Client: My starting design is an antibody Fv against a helix-turn-helix transcriptional regulator from Mycobacteriales, possibly just one domain of it.

Target: MGEVREAVERDDDDDIIRVPEVARMTGAPQGSVRYWDSTGVGPPSFKLQGRRVYRRGAVRRWIEQQEQAAADQRGGGDAA

Starting design: VH: DVQLQESGPGLVKPSQSLSLTCTVTGYSITSGHVWNWIRQFPGNELEWMGYIAYDGRIDYNPSLKSRISITRDTSKNQFFLQLNPVTTEDTATYYCARDGRRDDPEQYWGQGTLVTVSA VL: DIKMTQSPSLMSASPGEKVTMTCSASSSVIFVYWYQQKPRSSPKPWIYLVSNLASGVPARFSGSGSGTSYSLTISSMEAEDAATYYCQQATQLPLTFGAGTKLEIK

The two are predicted to dock like this:
């Protein structure tokens, strides 16, 4: 059956990650990731047992949103 | 209304410490946002120096990291800049500023205070 | 550090002219701000997050751009728009500003 490969990606999406992994995923320094969170422009985050954490899937979706916004500006407003 | 006001000595000798206070009214510095120090040199170049966030997190411009300290007194709703040691190249107008957030986008800047570093 | 290069450094426009100034980043950025500064005053927030006008900014102003190329446009120059305009990236620490475009009225 051709659907088995997608299960691994869904499991990864639910991972709880911290700033260092967000920095790796976005290619940005850790200080920049913390700054984004403090100014409300970064990936969604939440507190878990007193620590700032992210869902990996939320970070991926945020990256995709930034890529789409950039493509829309390049395409002269192709966005629907 | 949110207001920020810089204060401190306007004249500092080389090799000494520059210390400035930002007094904030109309918003608690622990309620949100990041709280910056920014300076403008006599040639009008702007430089971000660093911030202290509402939760106490600090980040500095790497160009200043060995000389800069940003702290706060939450009971007085103030945050502070210390730059030590200074040279004549640190002569600038110093601003404190609150960044906007996507969900609360207003930025506020102080009027600025000129600090001259000279012998 | 991301360098923000503003062009032109100095320009003039007559009342009613369309004005466009640019801000180029040395690498791709997402969050760009613009400030207006007049003599003996602090920089005033003017445009936030690329294209949103700060409170009280006239509708003749607009911002646009993506990647490494951003612009501020005035659809019809007015005398009060004479000022220096700075762009700033807020994508990567350290935060960095352009050197400014000084806009004069003819």
């Amino acid at each position: 059956m051709g659907e088995v490969r997608e299960a691994v990606e869904r499991d990864d999406d639910d991972d709880i990650i911290r700033v260092p992994e967000v920095a790796r995923m976005t290619g940005a320094p850790q200080g920049s990731v913390r700054y984004w969170d403090s100014t409300g422009v970064g990936p969604p985050s939440f507190k878990l047992q007193g620590r700032r954490v992210y869902r990996r899937g939320a970070v991926r979706r945020w990256i995709e949103q930034q890529e789409q916004a950039a493509a829309d500006q390049r395409g002269g407003g192709d966005a629907a | 209304d949110v207001q920020l006001q810089e204060s401190g000595p306007g004249l500092v000798k080389p090799s000494q410490s520059l210390s400035l206070t930002c007094t904030v009214t109309g918003y608690s510095i622990t309620s949100g946002h990041v709280w910056n120090w920014i300076r403008q040199f006599p040639g009008n170049e702007l430089e971000w120096m660093g911030y202290i966030a509402y939760d106490g997190r600090i980040d500095y411009n790497p160009s200043l990291k060995s000389r800069i300290s940003i702290t706060r007194d939450t009971s007085k709703n103030q945050f502070f800049l210390q730059l030590n040691p200074v040279t004549t190249e640190d002569t600038a107008t110093y601003y404190c500023a609150r960044d906007g957030r996507r969900d609360d986008p207003e930025q506020y800047w102080g009027q600025g205070t000129l600090v001259t570093v000279s012998a | 550090d991301i360098k923000m290069t503003q062009s032109p450094s100095l320009m003039s426009a007559s009342p009613g002219e369309k004005v466009t100034m640019t801000c180029s980043a040395s690498s791709s950025v997402i969050f760009v701000y613009w400030y207006q500064q007049k003599p003996r005053s602090s920089p005033k927030p003017w445009i936030y997050l690329v294209s949103n006008l700060a409170s009280g900014v006239p509708a003749r102003f607009s911002g646009s751009g993506s990647g490494t190329s951003y612009s501020l446009t005035i659809s019809s120059m007015e005398a009060e728009d004479a000022a220096t305009y700075y762009c700033q990236q807020a994508t990567q620490l350290p935060l960095t500003f352009g050197a400014g475009t000084k806009l004069e009225i003819k």

How does it sit?

Consultant: All structures and binding effects here are computed, with no experimental measurements behind them. H: and L: mark the antibody's heavy and light chains, each numbered sequentially; unprefixed residues are the target's.

The Fv gathers around the helix running from Gly31 to Thr39. Tyr35 hydrogen-bonds to H:Asp99 and nestles against H:Tyr51, L:Leu93 and L:Leu95. H:Arg101 and H:Arg102 hold the end of that helix, while L:Phe31 lies against Trp36 and Val41.

Client: For the first trial, would you keep H:V34I with L:L93A, or drop them?

Consultant: Drop them; predicted binding suffers badly. In CDR-H1, H:Ile34 presses on Tyr35 and Thr39, which valine only grazes. But shortening L:Leu93 in CDR-L3 gives up packing on Gly31 and Tyr35 and a backbone hydrogen bond to Ser32. That loss may outweigh the gains, though neither mutation is isolated.

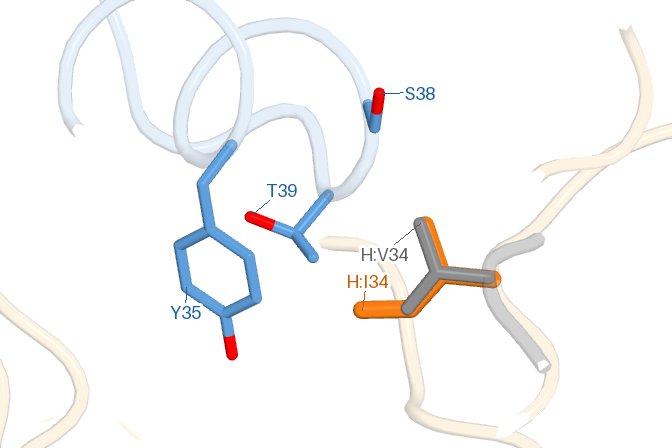
H:V34I beside Tyr35, Ser38 and Thr39, with the old side chain gray, the new one orange and target residues blue. Here and below, any dashes link polar atoms that lie close in one sampled model; the text counts only contacts that most of the models share.

Client: Do H:D99I and H:R102Y make the binder less effective?

Consultant: Yes, far less effective in the prediction, with no reliable pose. Both sit in CDR-H3. Isoleucine cannot reproduce the hydrogen bond from H:Asp99 to Tyr35, a plausible cause. H:Arg102 bonds to Thr39 backbone to backbone, which tyrosine could in principle preserve.

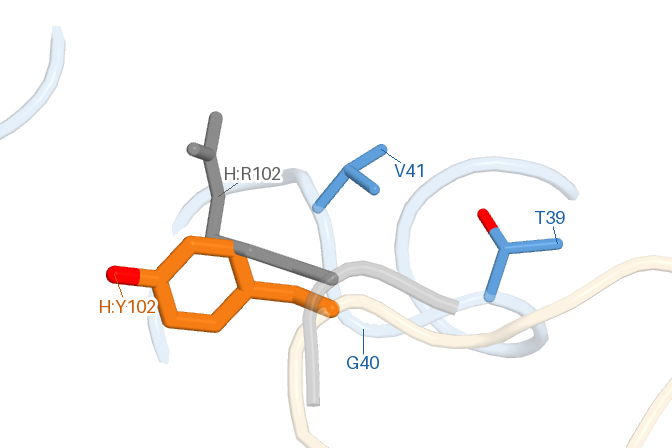
H:R102Y with Thr39, Gly40 and Val41.

Client: With H:R101Y and L:Q92S, would it hold the target more firmly?

Consultant: No, less firmly, as modelled. H:Tyr101 lies along Ser38, Thr39 and Gly40 but lacks the arginine's hydrogen bond to the Ser38 backbone. In CDR-L3, L:Ser92 gives up the glutamine's packing on Pro29. New contacts from H:Arg102 to Gly40 apparently fail to compensate.

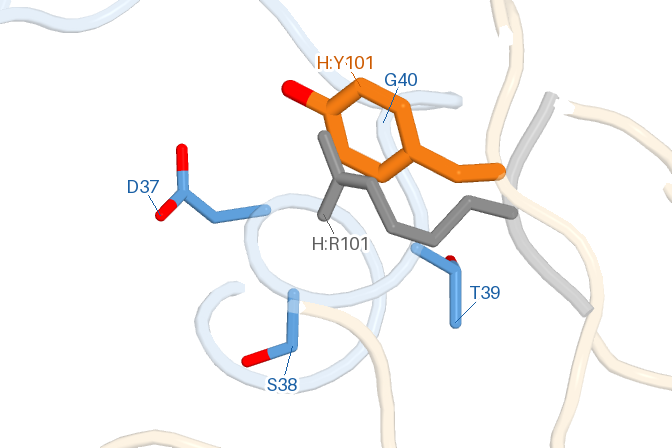
H:R101Y with Asp37, Ser38, Thr39 and Gly40.

Client: What are H:Y51R and L:F31H likely to do to binding?

Consultant: Likely diminish it sharply, and the model cannot place the binder with confidence. H:Tyr51 in CDR-H2 rests on Tyr35, and L:Phe31 in CDR-L1 on Trp36 and Val41. Both contacts are largely nonpolar, so a charged arginine and a smaller, polar histidine may each fit poorly.

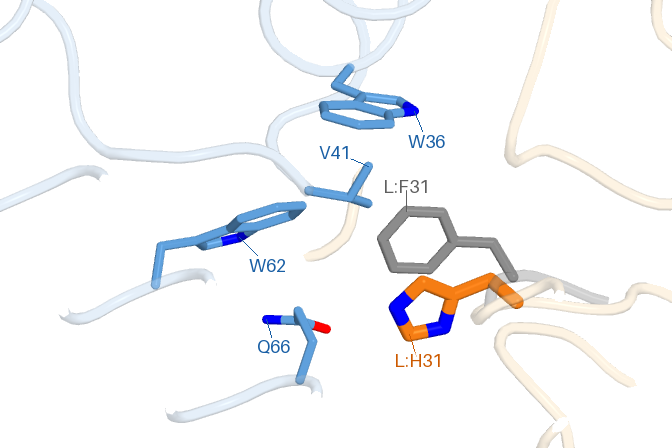
L:F31H laid onto the earlier design's pose, with Trp36, Val41, Trp62 and Gln66.

Client: Describe how H:D99Y with L:F31K binds compared with the working design.

Consultant: It is predicted to bind much more weakly, again without a dependable pose. A bulky ring replaces the small carboxylate bonded to Tyr35, and a charged lysine replaces the ring against Trp36 and Val41. Either could be responsible.

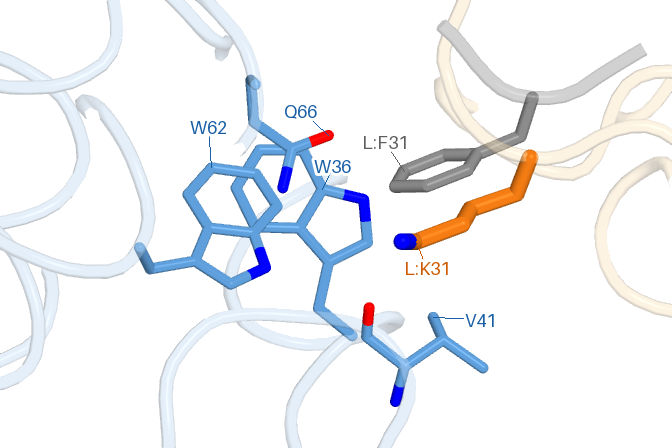
L:F31K with Trp36, Val41, Trp62 and Gln66.

Client: Would you keep or drop L:Q92P?

Consultant: Drop it; computed binding suffers. Packing on Pro29 disappears, and the proline merely brushes Ser32. Proline also restricts the backbone, which may matter between L:Thr91 and L:Leu93, since both make backbone hydrogen bonds with the target.

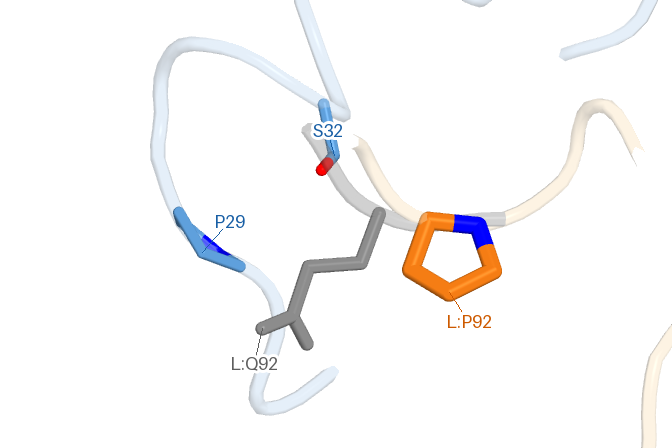
L:Q92P with Pro29 and Ser32.

Client: Does L:Q92S alone make the binder less effective?

Consultant: No, about equally effective by prediction. Serine only skims Pro29 and Ser32, so the glutamine's packing seems dispensable. That points to backbone restriction as proline's problem, and to H:R101Y as the likelier liability in the earlier pair.

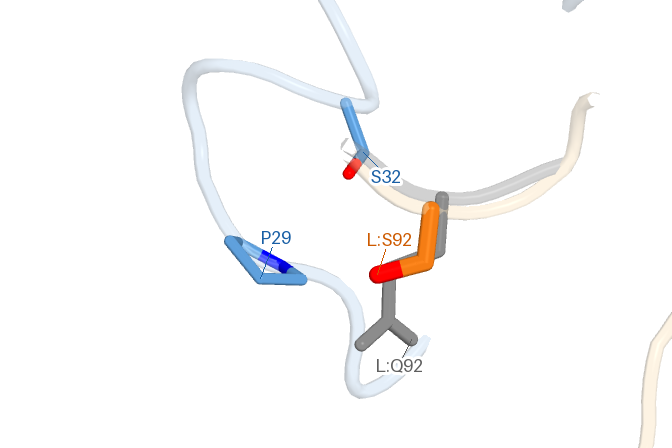
L:Q92S with Pro29 and Ser32.

Client: Would H:G100R give a firmer hold?

Consultant: No, a looser one is predicted. Glycine and arginine both make only glancing contact with Thr39, so the contacts don't explain it. CDR-H3 may need glycine's flexibility or small size here.

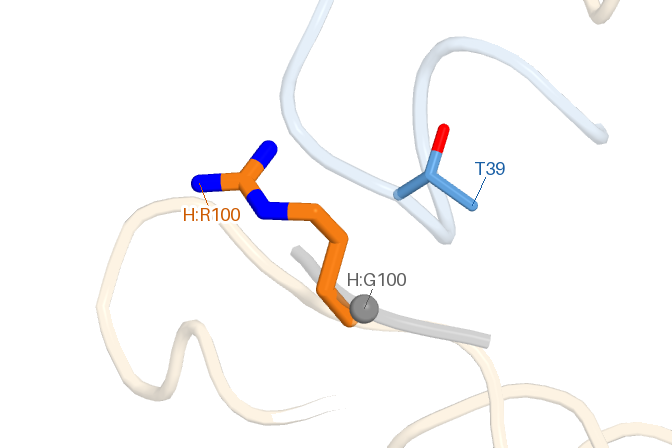
H:G100R with Thr39.

Client: What should I expect from H:R101L with L:A90F?

Consultant: Much weaker predicted binding, and no trustworthy pose. Leucine's side chain cannot donate a hydrogen bond to the Ser38 backbone. In CDR-L3, L:Ala90 lies just at the edge of Tyr35 and Trp36, where phenylalanine might crowd the fit. Their effects can't be separated here.

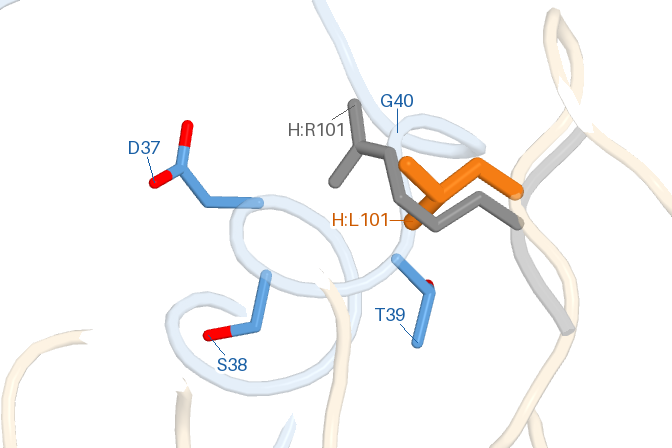
H:R101L with Asp37, Ser38, Thr39 and Gly40.

Client: How does H:H33Y with L:F31W compare with the working design?

Consultant: It binds more tightly in the model and becomes the working design. L:Trp31 keeps the contacts with Trp36 and Val41 and also reaches Trp62, on another helix. H:Tyr33 in CDR-H1 makes no lasting contact, where histidine grazes Ser38. H:Asp99 gains packing on Tyr35, and H:Arg101 a bond to the Asp37 backbone. The larger ring spanning a hydrophobic patch is an appealing explanation, but the gain belongs to the pair.

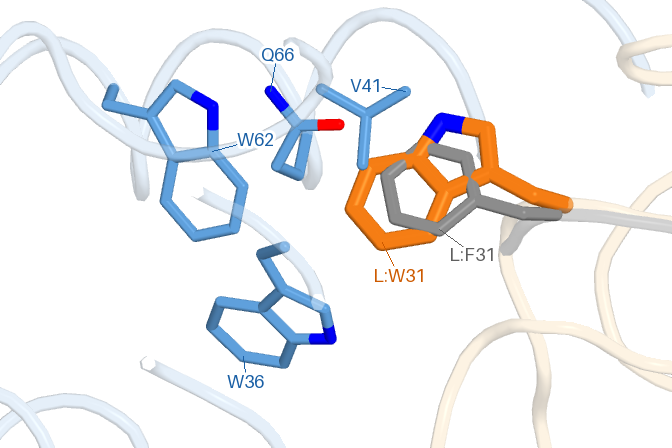
L:F31W with Trp36, Val41, Trp62 and Gln66.

Client: Are H:Y54L and H:R101N worth keeping?

Consultant: Drop them; predicted binding falls steeply. H:Asn101 loses the bonds to the Asp37 and Ser38 backbone and scarcely meets Thr39, suggesting that polarity without arginine's reach is insufficient. H:Leu54 in CDR-H2 loses only a faint contact with Arg52. The packing of H:Asp99 on Tyr35 also goes.

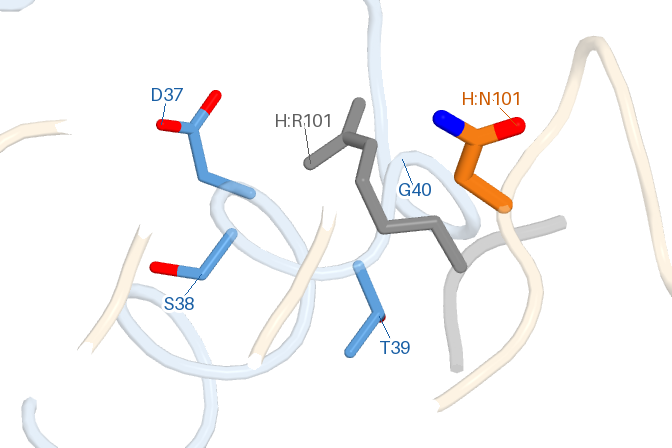
H:R101N with Asp37, Ser38, Thr39 and Gly40.

Client: Do H:Y51F and L:Q92L make it less effective?

Consultant: No, more effective according to the prediction, so both join the working design. H:Phe51 still rests on Tyr35, so that contact appears not to need the hydroxyl. L:Leu92 settles against Ala28 instead of Pro29, a sensible nonpolar pairing on this target loop. Which contributes more is unresolved.

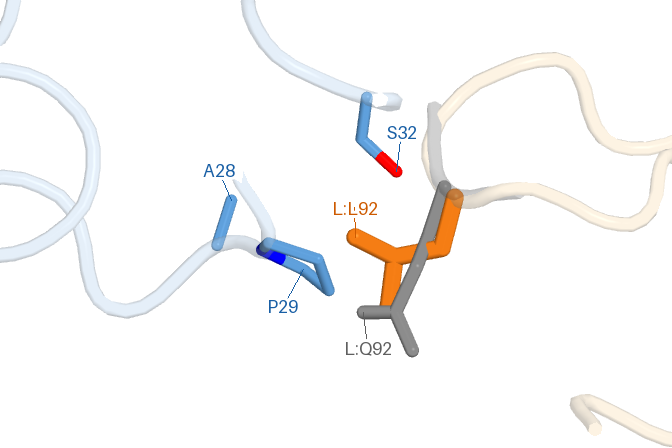
L:Q92L with Ala28, Pro29 and Ser32.

Client: With L:A90K, would it hold on more firmly?

Consultant: Yes, more firmly, as computed, and the lysine is carried forward. Like alanine, it hardly touches Tyr35, so direct contact doesn't explain the gain. Elsewhere, H:Val34 now packs against Tyr35 and Ser38 and H:Arg57 bonds to the Arg34 backbone, while L:Leu49 leaves Val41. The Fv may be seated a little differently.

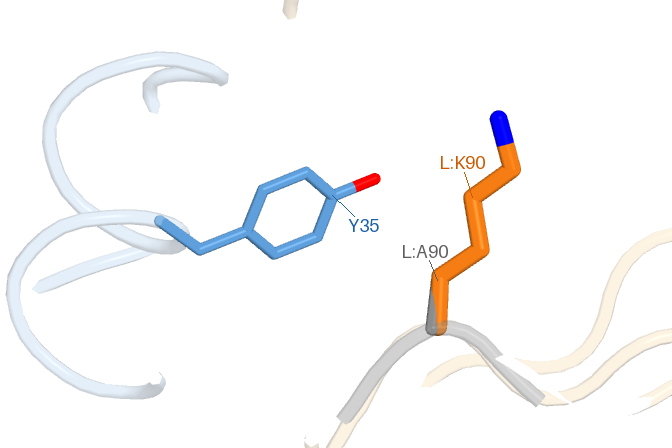
L:A90K with Tyr35.

Client: What is L:L93R likely to do?

Consultant: Likely weaken binding greatly; no convincing pose emerges. L:Leu93 fits against Ser32 and Tyr35 and makes a backbone hydrogen bond to Ser32. A long, charged side chain probably suits that spot poorly. Together with the earlier alanine variant, this suggests a preference for medium-sized hydrophobic bulk.

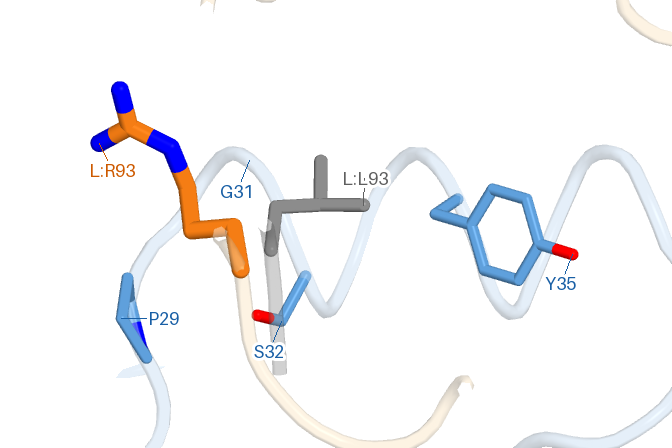
L:L93R with Pro29, Gly31, Ser32 and Tyr35.

Client: Describe the binding of H:R102Q with L:K90F against the working design.

Consultant: It is predicted to be far weaker. H:Gln102 retains the backbone bond to Thr39, and L:Phe90 adds packing on Tyr35 and Thr39. However, H:Asp99 loses its packing on those same residues, and H:Arg57 its bond to Arg34. The ring may displace a better arrangement, though losing the arginine could also matter.

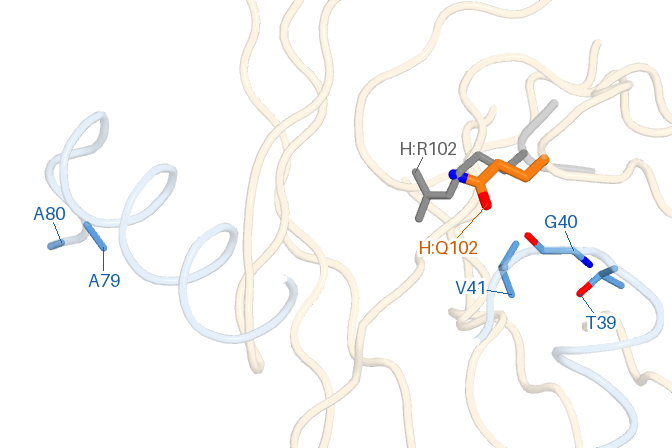
H:R102Q with Thr39, Gly40, Val41, Ala79 and Ala80.

Client: Would you keep H:G100T with H:R101L, or drop them?

Consultant: Drop them; modelled binding suffers. H:Thr100, like glycine, only brushes Thr39. H:Leu101 forfeits the Ser38 backbone bond and the close fit on Thr39, and H:Val34 shifts from Tyr35 to Thr39. This agrees with earlier replacements at both positions, without showing which costs more.

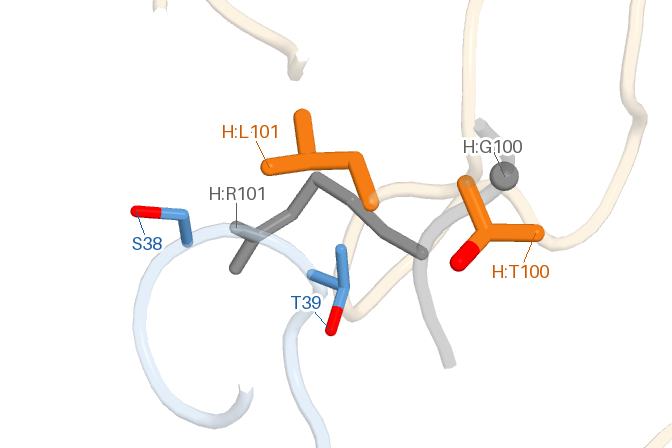
H:R101L and H:G100T with Ser38 and Thr39, the old binder laid onto the new pose.

Client: Which design is best overall?

Consultant: The one carrying H:H33Y, H:Y51F, L:F31W, L:A90K and L:Q92L. It is predicted to bind far better than the start, with a confidently modelled interface.

Final design: VH: DVQLQESGPGLVKPSQSLSLTCTVTGYSITSGYVWNWIRQFPGNELEWMGFIAYDGRIDYNPSLKSRISITRDTSKNQFFLQLNPVTTEDTATYYCARDGRRDDPEQYWGQGTLVTVSA VL: DIKMTQSPSLMSASPGEKVTMTCSASSSVIWVYWYQQKPRSSPKPWIYLVSNLASGVPARFSGSGSGTSYSLTISSMEAEDAATYYCQQKTLLPLTFGAGTKLEIK

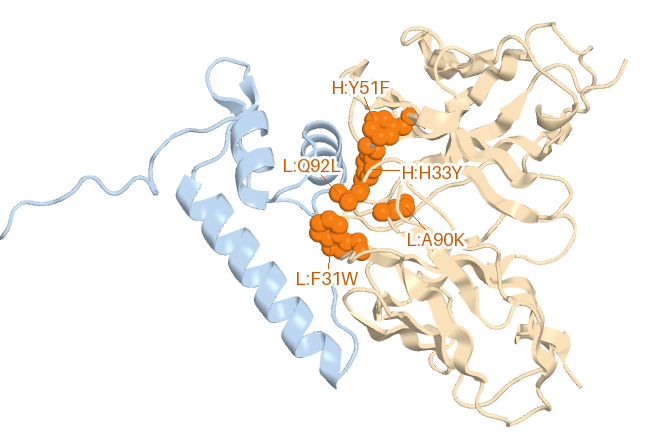
The whole final complex, with the target pale blue, the binder pale orange and side chains that differ from the start as orange spheres.

Client: So what does this target want from a binder?

Consultant: The predictions favor enclosing Tyr35 with nonpolar side chains, namely H:Val34, H:Phe51, L:Leu93 and L:Leu95, while H:Asp99 supplies a hydrogen bond. They also favor bonds to the backbone of that helix, from H:Arg57 to Arg34, H:Arg101 to Ser38 and H:Arg102 to Thr39, supported by backbone-mediated bonds between L:Thr91 and Trp36 and between L:Leu93 and Ser32. A long hydrogen-bond donor seems especially suited to H:101.

The patch of Trp36, Val41 and Trp62 appears to prefer a large aromatic at L:31. L:92 tolerates serine, though the best design has leucine there against Ala28. Lysine is favored at L:90, apparently indirectly.

The predictions argue against arginine at L:93, proline at L:92 and replacing H:Gly100. From paired mutations, and so less certainly, they also discourage replacing H:Asp99 or either CDR-H3 arginine that holds the helix end, shrinking L:Leu93, placing phenylalanine at L:90, and putting strongly polar or charged side chains at L:31 or H:51. Extra packing is no guarantee: several variants gain contacts and still have weaker predicted binding.